Mutating a minibinder against an XRE-family regulator

The target is an XRE-family DNA-binding transcriptional regulator from Actinomycetes, or possibly one domain of it. Its site consists of a short, tryptophan-bearing loop and the surrounding helices.

Target sequence: MGRQQVQIEWRLRKVMATRDVWTATALRELLIERAGFEISLQSVSDLVKKQPVQVKVATLEALCTTLQCTPNELFGIDIPHDVSLAELDDTKSRGETRSSPRSR

Starting binder, 89 residues: SNEKRRALDELLELLKKIVKPKDLRRVIAGHLRDLYEESVEFGVDAETIRETAEDMYEGVKSRFEKYDKPEETKRFLEIFAEYIDALTQ

Predicted starting complex, target first:
Amino acid sequence: MGRQQVQIEWRLRKVMATRDVWTATALRELLIERAGFEISLQSVSDLVKKQPVQVKVATLEALCTTLQCTPNELFGIDIPHDVSLAELDDTKSRGETRSSPRSR
Amino acid sequence: SNEKRRALDELLELLKKIVKPKDLRRVIAGHLRDLYEESVEFGVDAETIRETAEDMYEGVKSRFEKYDKPEETKRFLEIFAEYIDALTQ
Repeated sequence: MGRQQVQIEWRLRKVMATRDVWTATALRELLIERAGFEISLQSVSDLVKKQPVQVKVATLEALCTTLQCTPNELFGIDIPHDVSLAELDDTKSRGETRSSPRSR
Repeated sequence: SNEKRRALDELLELLKKIVKPKDLRRVIAGHLRDLYEESVEFGVDAETIRETAEDMYEGVKSRFEKYDKPEETKRFLEIFAEYIDALTQ
């Protein structure tokens, strides 16, 4: 229960939109033209549609070259807030009796 | 269907009235045709088409604000919504 895990957001569609690229067809054409990265339409569609389980460095390099972005723009970081830490009250460490649940 | 083609043709005509830069017109026109081809010819699933088209809708809406063509823009966005619906039914 005390485990926390950083969440990573795949932001490819957001980066594409800022460069006026929306369709998998258009991204595929640009990958070939700008990075020489040959890839099927279905594979590009999958990258655009959902967060991949893994991404090869060569693919990241092609995306960054094509879209003129950094890897940091392709990944968002969401650090989960630990509810247990938010509820921690140092009353024990202060040596005070617990006069009430200081919940709140 | 004829509904999809009709919507595409009308969007392409309105685009010419709204957007002055030729390069931007080509980009937007190309994407409108991509949506048609992905839906009709390539068999891309409706959920993917809708997500793509809705992203484009917001991007186009934002881009068109600077061209001061409010009536044409409103009409374009109405037809674009109909186009998305037609492509994803």

The binder's second and third helices meet the target loop at W22 and T23, with salt bridges to target R13, D20 and K49. All structures and binding effects here are computed estimates that only experiments could confirm. Each candidate is made from the incumbent, the best design so far, and its mutations carry forward only if it takes that place.

1. Is the candidate with E51→F and D55→E worse at binding than the starting design? Yes, it is predicted to be far worse. Both acids, on the binder's third helix, form salt bridges with target R13. Their replacements merely rest against it, with F51 also reaching target K49. New contacts elsewhere apparently cannot make up for the lost charge pairing.

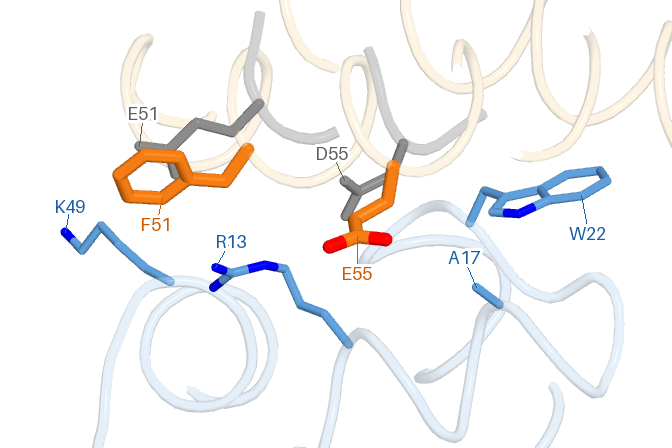
E51→F and D55→E near target R13 and K49, with old side chains gray, new ones orange and target residues blue. These views use one predicted model apiece and draw its polar contacts as dashes; a bond that most other predictions lack is treated as absent in the text.

2. Do D9→N and H31→Q loosen the binder's hold? No, the predicted hold becomes much firmer. On the second helix, H31 hydrogen-bonds to the backbone of target W22, whereas Q31 bonds to the backbone of D20, W22 and T23 and keeps the same packing. A flexible amide plausibly suits this loop, although its effect is not separated from that of D9→N, on the first helix without steady target contact. Both mutations enter the incumbent.

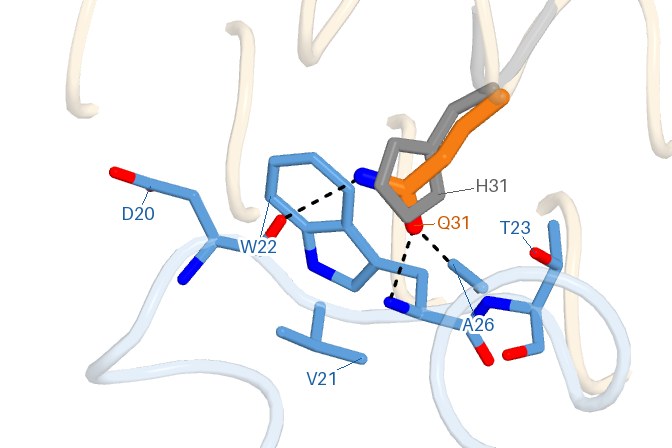
H31→Q beside target D20, W22 and T23.

3. Do D34→P, D55→L and M56→Q hurt binding? Yes, predicted binding suffers badly, and no reliable bound arrangement emerges. In the incumbent, these positions engage target T23, R13 and W22, respectively. Proline may distort the second helix, while the other mutations remove a charge and a nonpolar partner for the tryptophan.

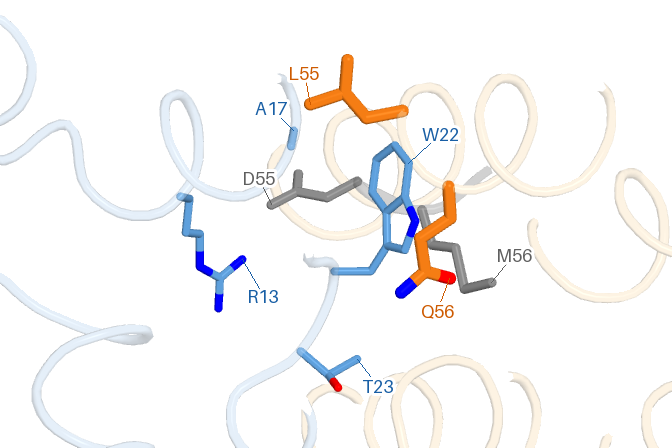
D55→L and M56→Q near target R13 and W22.

4. Is there any binding penalty from D34→N, D55→Y and R63→L? None to speak of is predicted, and no bonus either. Binder N34 preserves the hydrogen bond to target T23. On the third helix, Y55 lies against target R13 and K14, and L63 against W22, perhaps offsetting the lost salt bridges to R13 and D20. The incumbent stays.

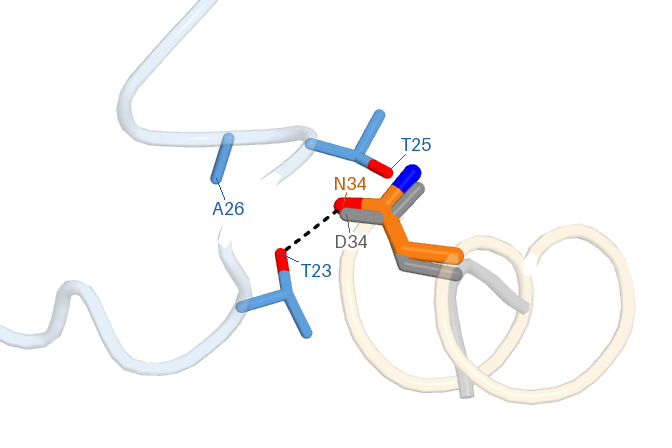
D34→N beside target T23 and T25.

5. Does the candidate with F42→W, M56→I and V60→K bind less well than the incumbent? Yes, far less well in the prediction, which cannot place it with confidence. Binder F42 ordinarily meets target L41, while M56 sits against target W22 and V60 grazes it. Altered shapes, or a charge near that ring, may spoil the fit.

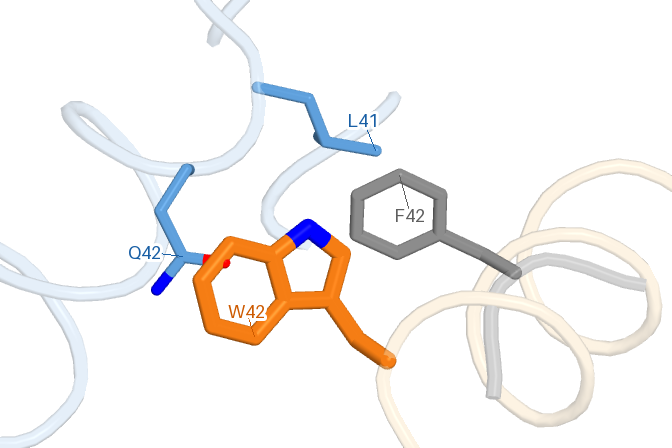
F42→W near target L41 and Q42, overlaid on the incumbent's pose.

6. Do D34→I and M56→W weaken the binder's grip? Yes, the modelled grip is much weaker, with no dependable pose. Isoleucine cannot reproduce the side-chain hydrogen bond from binder D34 to target T23, and tryptophan may be too bulky for methionine's place against target W22.

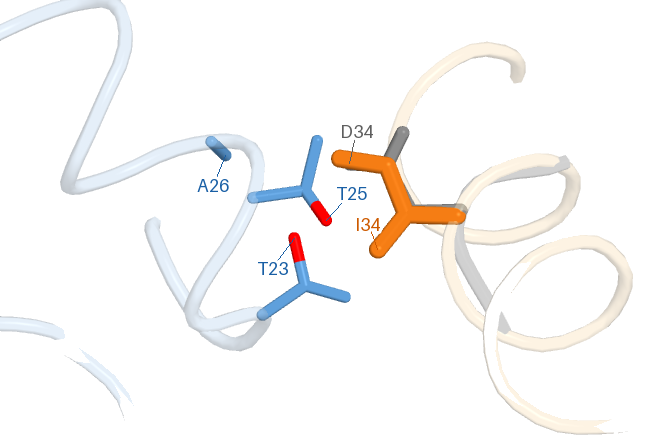
D34→I near target T23 and T25, superimposed on the incumbent's pose.

7. Do Q31→W, E51→Q and G59→V harm binding? Yes, the predicted harm is large, and the binder's placement becomes uncertain. The mutations remove the amide that bonds to the target loop and the charge paired with target R13. They also add bulk where the third helix skims target W22. Any of these could contribute.

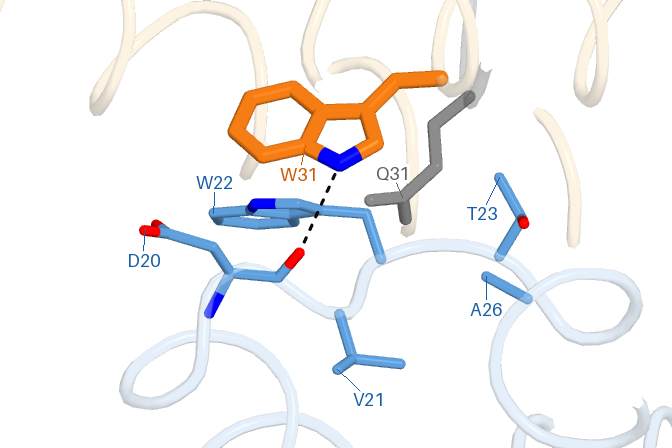
Q31→W beside target D20, W22 and T23.

8. Is there a cost to V27→A, D34→N and E51→N? Yes, a heavy one in predicted binding. Binder N34 again bonds to target T23, but A27 loses a faint contact with target D20, and N51 hardly reaches target R13. The missing salt bridge is a plausible cause, though it is not tested alone.

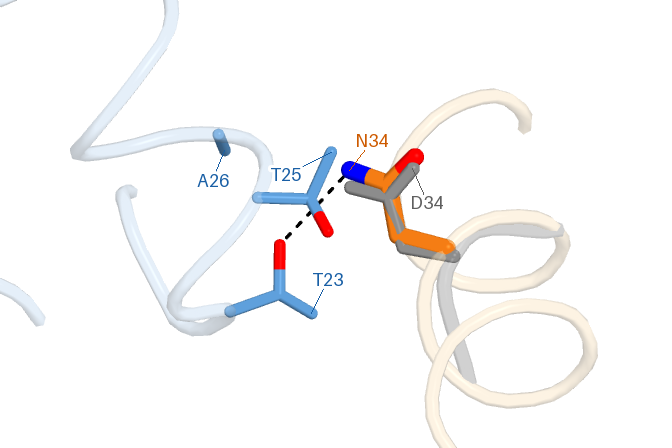
D34→N with target T23, T25 and A26.

9. Is the candidate with Q31→G and T52→I a poorer binder than the incumbent? Yes, it is predicted to be poorer. Glycine gives up the glutamine's hydrogen bonds to the target loop and only brushes T23. On the binder's third helix, I52 keeps contact with target T23 and adds target V48, seemingly too little to compensate.

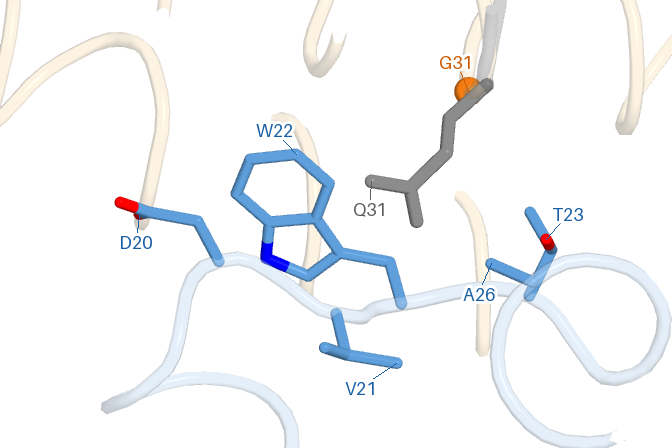
Q31→G beside target D20, W22 and T23.

10. Do L24→N, E38→H and T48→E reduce the binder's hold? Yes, the computed hold drops sharply, leaving no trustworthy pose. In the incumbent's second helix, L24 grazes target D20 and E38 hydrogen-bonds to target T25; in its third, T48 meets target K49. Histidine may be a poor substitute for a carboxylate that accepts a backbone hydrogen bond.

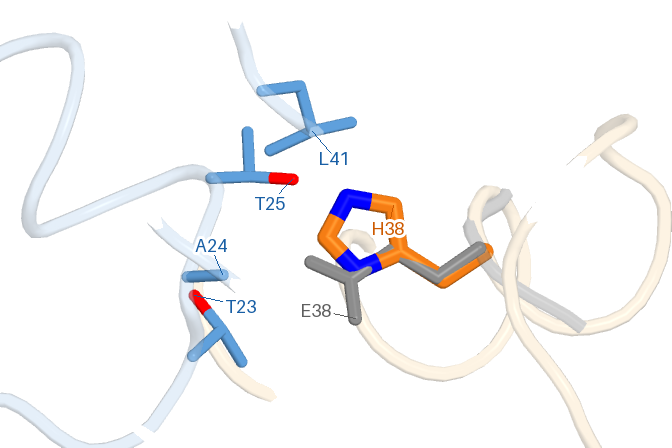
E38→H near target A24 and T25, overlaid on the incumbent's pose.

11. Do D45→L, T52→V and V60→T impair binding? Yes, severely, according to a prediction that yields no convincing complex. Leucine cannot keep the salt bridge from binder loop residue D45 to target K49, and the other mutations alter polarity beside target T23 and W22. Their separate effects are unresolved.

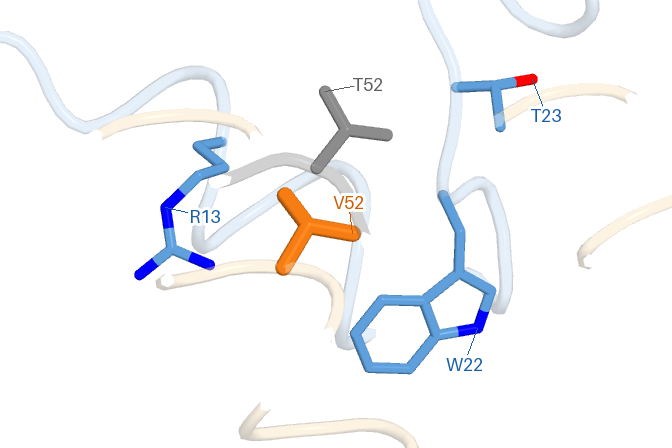
T52→V near target R13, W22 and T23.

12. Any binding penalty from D55→W and M56→Y? Yes, a large one is predicted. Binder W55 trades the salt bridge with target R13 for packing against R13 and W22, while binder Y56 still touches W22. Two large neighboring rings may crowd each other, but the contacts alone do not explain the loss.

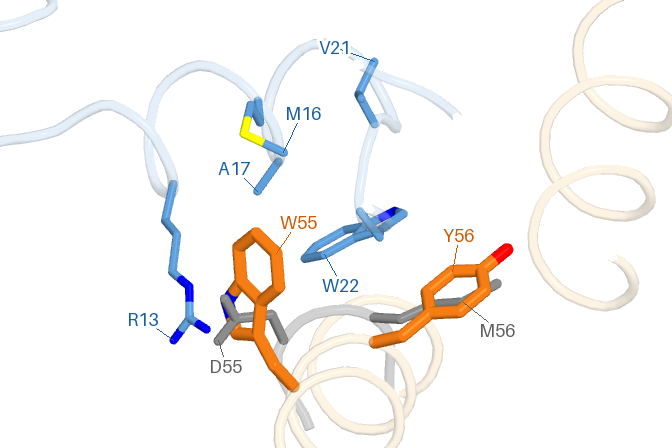
D55→W and M56→Y near target R13, M16 and W22.

13. Is binding worse with L24→V, L35→V and E38→Q? Yes, it is computed to be far worse. Binder Q38 loses the hydrogen bonds to target T25, and the shorter valines retreat from target D20 and T23. Contacts with target L41 and K49 also disappear, suggesting that this edge of the interface loosens.

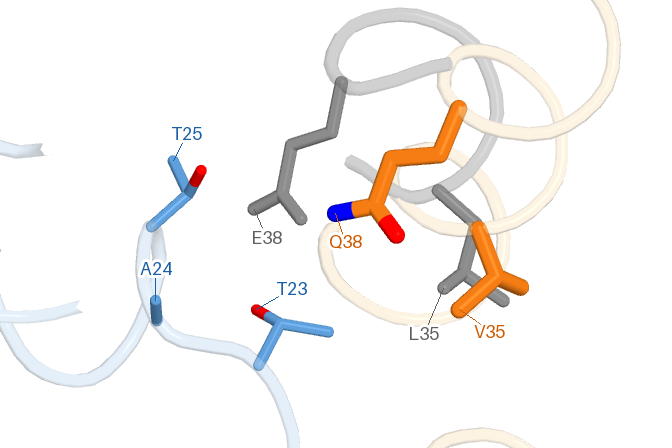
L35→V and E38→Q beside target T23, A24 and T25.

14. Do Q31→I and E51→Q slacken the binder's grip? Yes, the expected grip is far weaker, and no clear pose emerges. Isoleucine's side chain cannot hydrogen-bond to the target loop, and glutamine cannot form a salt bridge with target R13, so two polar anchors are probably weakened together.

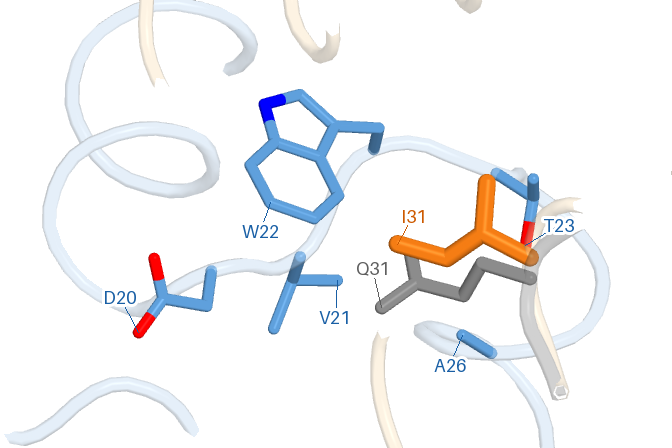
Q31→I near target D20, W22 and T23, superimposed on the incumbent's pose.

15. Do I28→V and E51→K hurt binding? Yes, predicted binding falls steeply, and the bound geometry is uncertain. Valine shortens a second-helix residue that only skims target W22. Lysine reverses the charge facing target R13, probably turning attraction into repulsion.

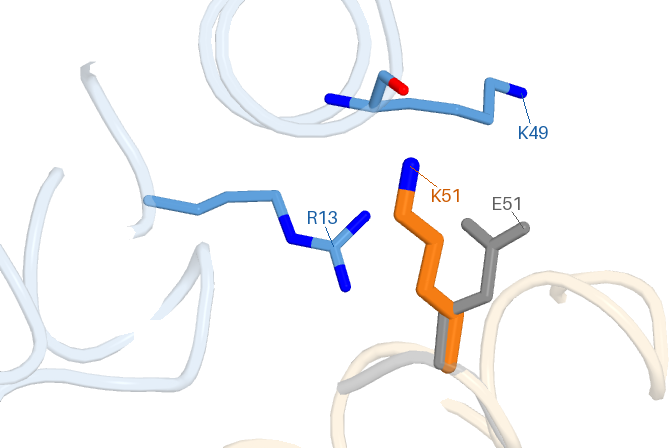
E51→K near target R13 and K49, overlaid on the incumbent's pose.

16. Is there a binding penalty from V44→F, D55→F and F64→M? None; the prediction is a bonus. In the binder's loop, V44 has no steady contact, whereas F44 lies against target L41, Q42 and S45. Binder F55 exchanges its salt bridge for packing across target R13, M16, A17 and W22. Position 64, on the third helix, makes no steady contact either way. Broader packing appears to outweigh the lost salt bridges, including that of binder D45 to target K49. All three mutations enter the incumbent.

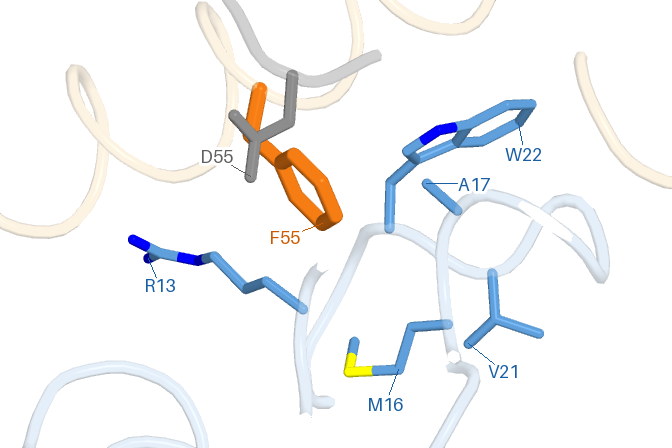
D55→F among target R13, M16, A17 and W22.

17. Is the candidate with I28→K and D34→R worse at binding than the incumbent? Yes, it is predicted to be far worse, with no reliable placement. In this incumbent, I28 rests on target W22 and D34 hydrogen-bonds to target T23. Long, positively charged side chains may suit neither spot.

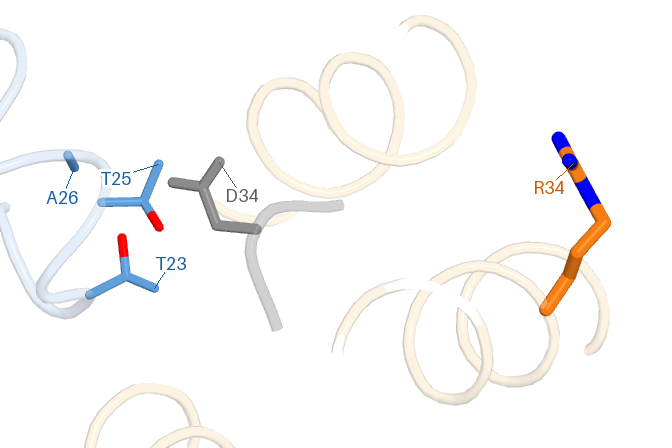
D34→R near target T23 and T25, superimposed on the incumbent's pose.

The best design overall is candidate 16, carrying D9→N, H31→Q, V44→F, D55→F and F64→M. It is predicted to bind far better than the starting design, and its interface is modelled with confidence.

Final sequence: SNEKRRALNELLELLKKIVKPKDLRRVIAGQLRDLYEESVEFGFDAETIRETAEFMYEGVKSRMEKYDKPEETKRFLEIFAEYIDALTQ

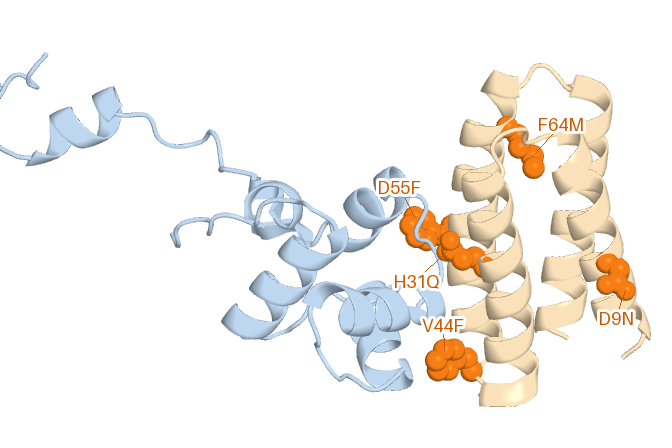
The whole final complex, with the target pale blue, the binder pale orange and side chains that differ from the start as orange spheres.

For this target, the predictions favor hydrogen bonds along the loop and the adjoining helix: a glutamine at binder position 31 for the loop backbone, a small polar residue at 34 for target T23, and a glutamate at 38 for target A24 and T25. They also favor nonpolar packing, with binder I28, F55, M56 and V60 around target W22, and binder F42 and F44 against target L41. Binder R63 pairs with target D20, although some salt bridges appear exchangeable for packing.

Every candidate combines mutations, so the cautions are inferences. All those replacing binder Q31, E38, E51 or M56 fare worse, which argues for keeping these residues, even though E51 is not among the final design's steady contacts. The predictions also discourage proline or bulky residues at binder position 34, large rings at both 55 and 56, and positive charges at 28, 34, 51 or 60.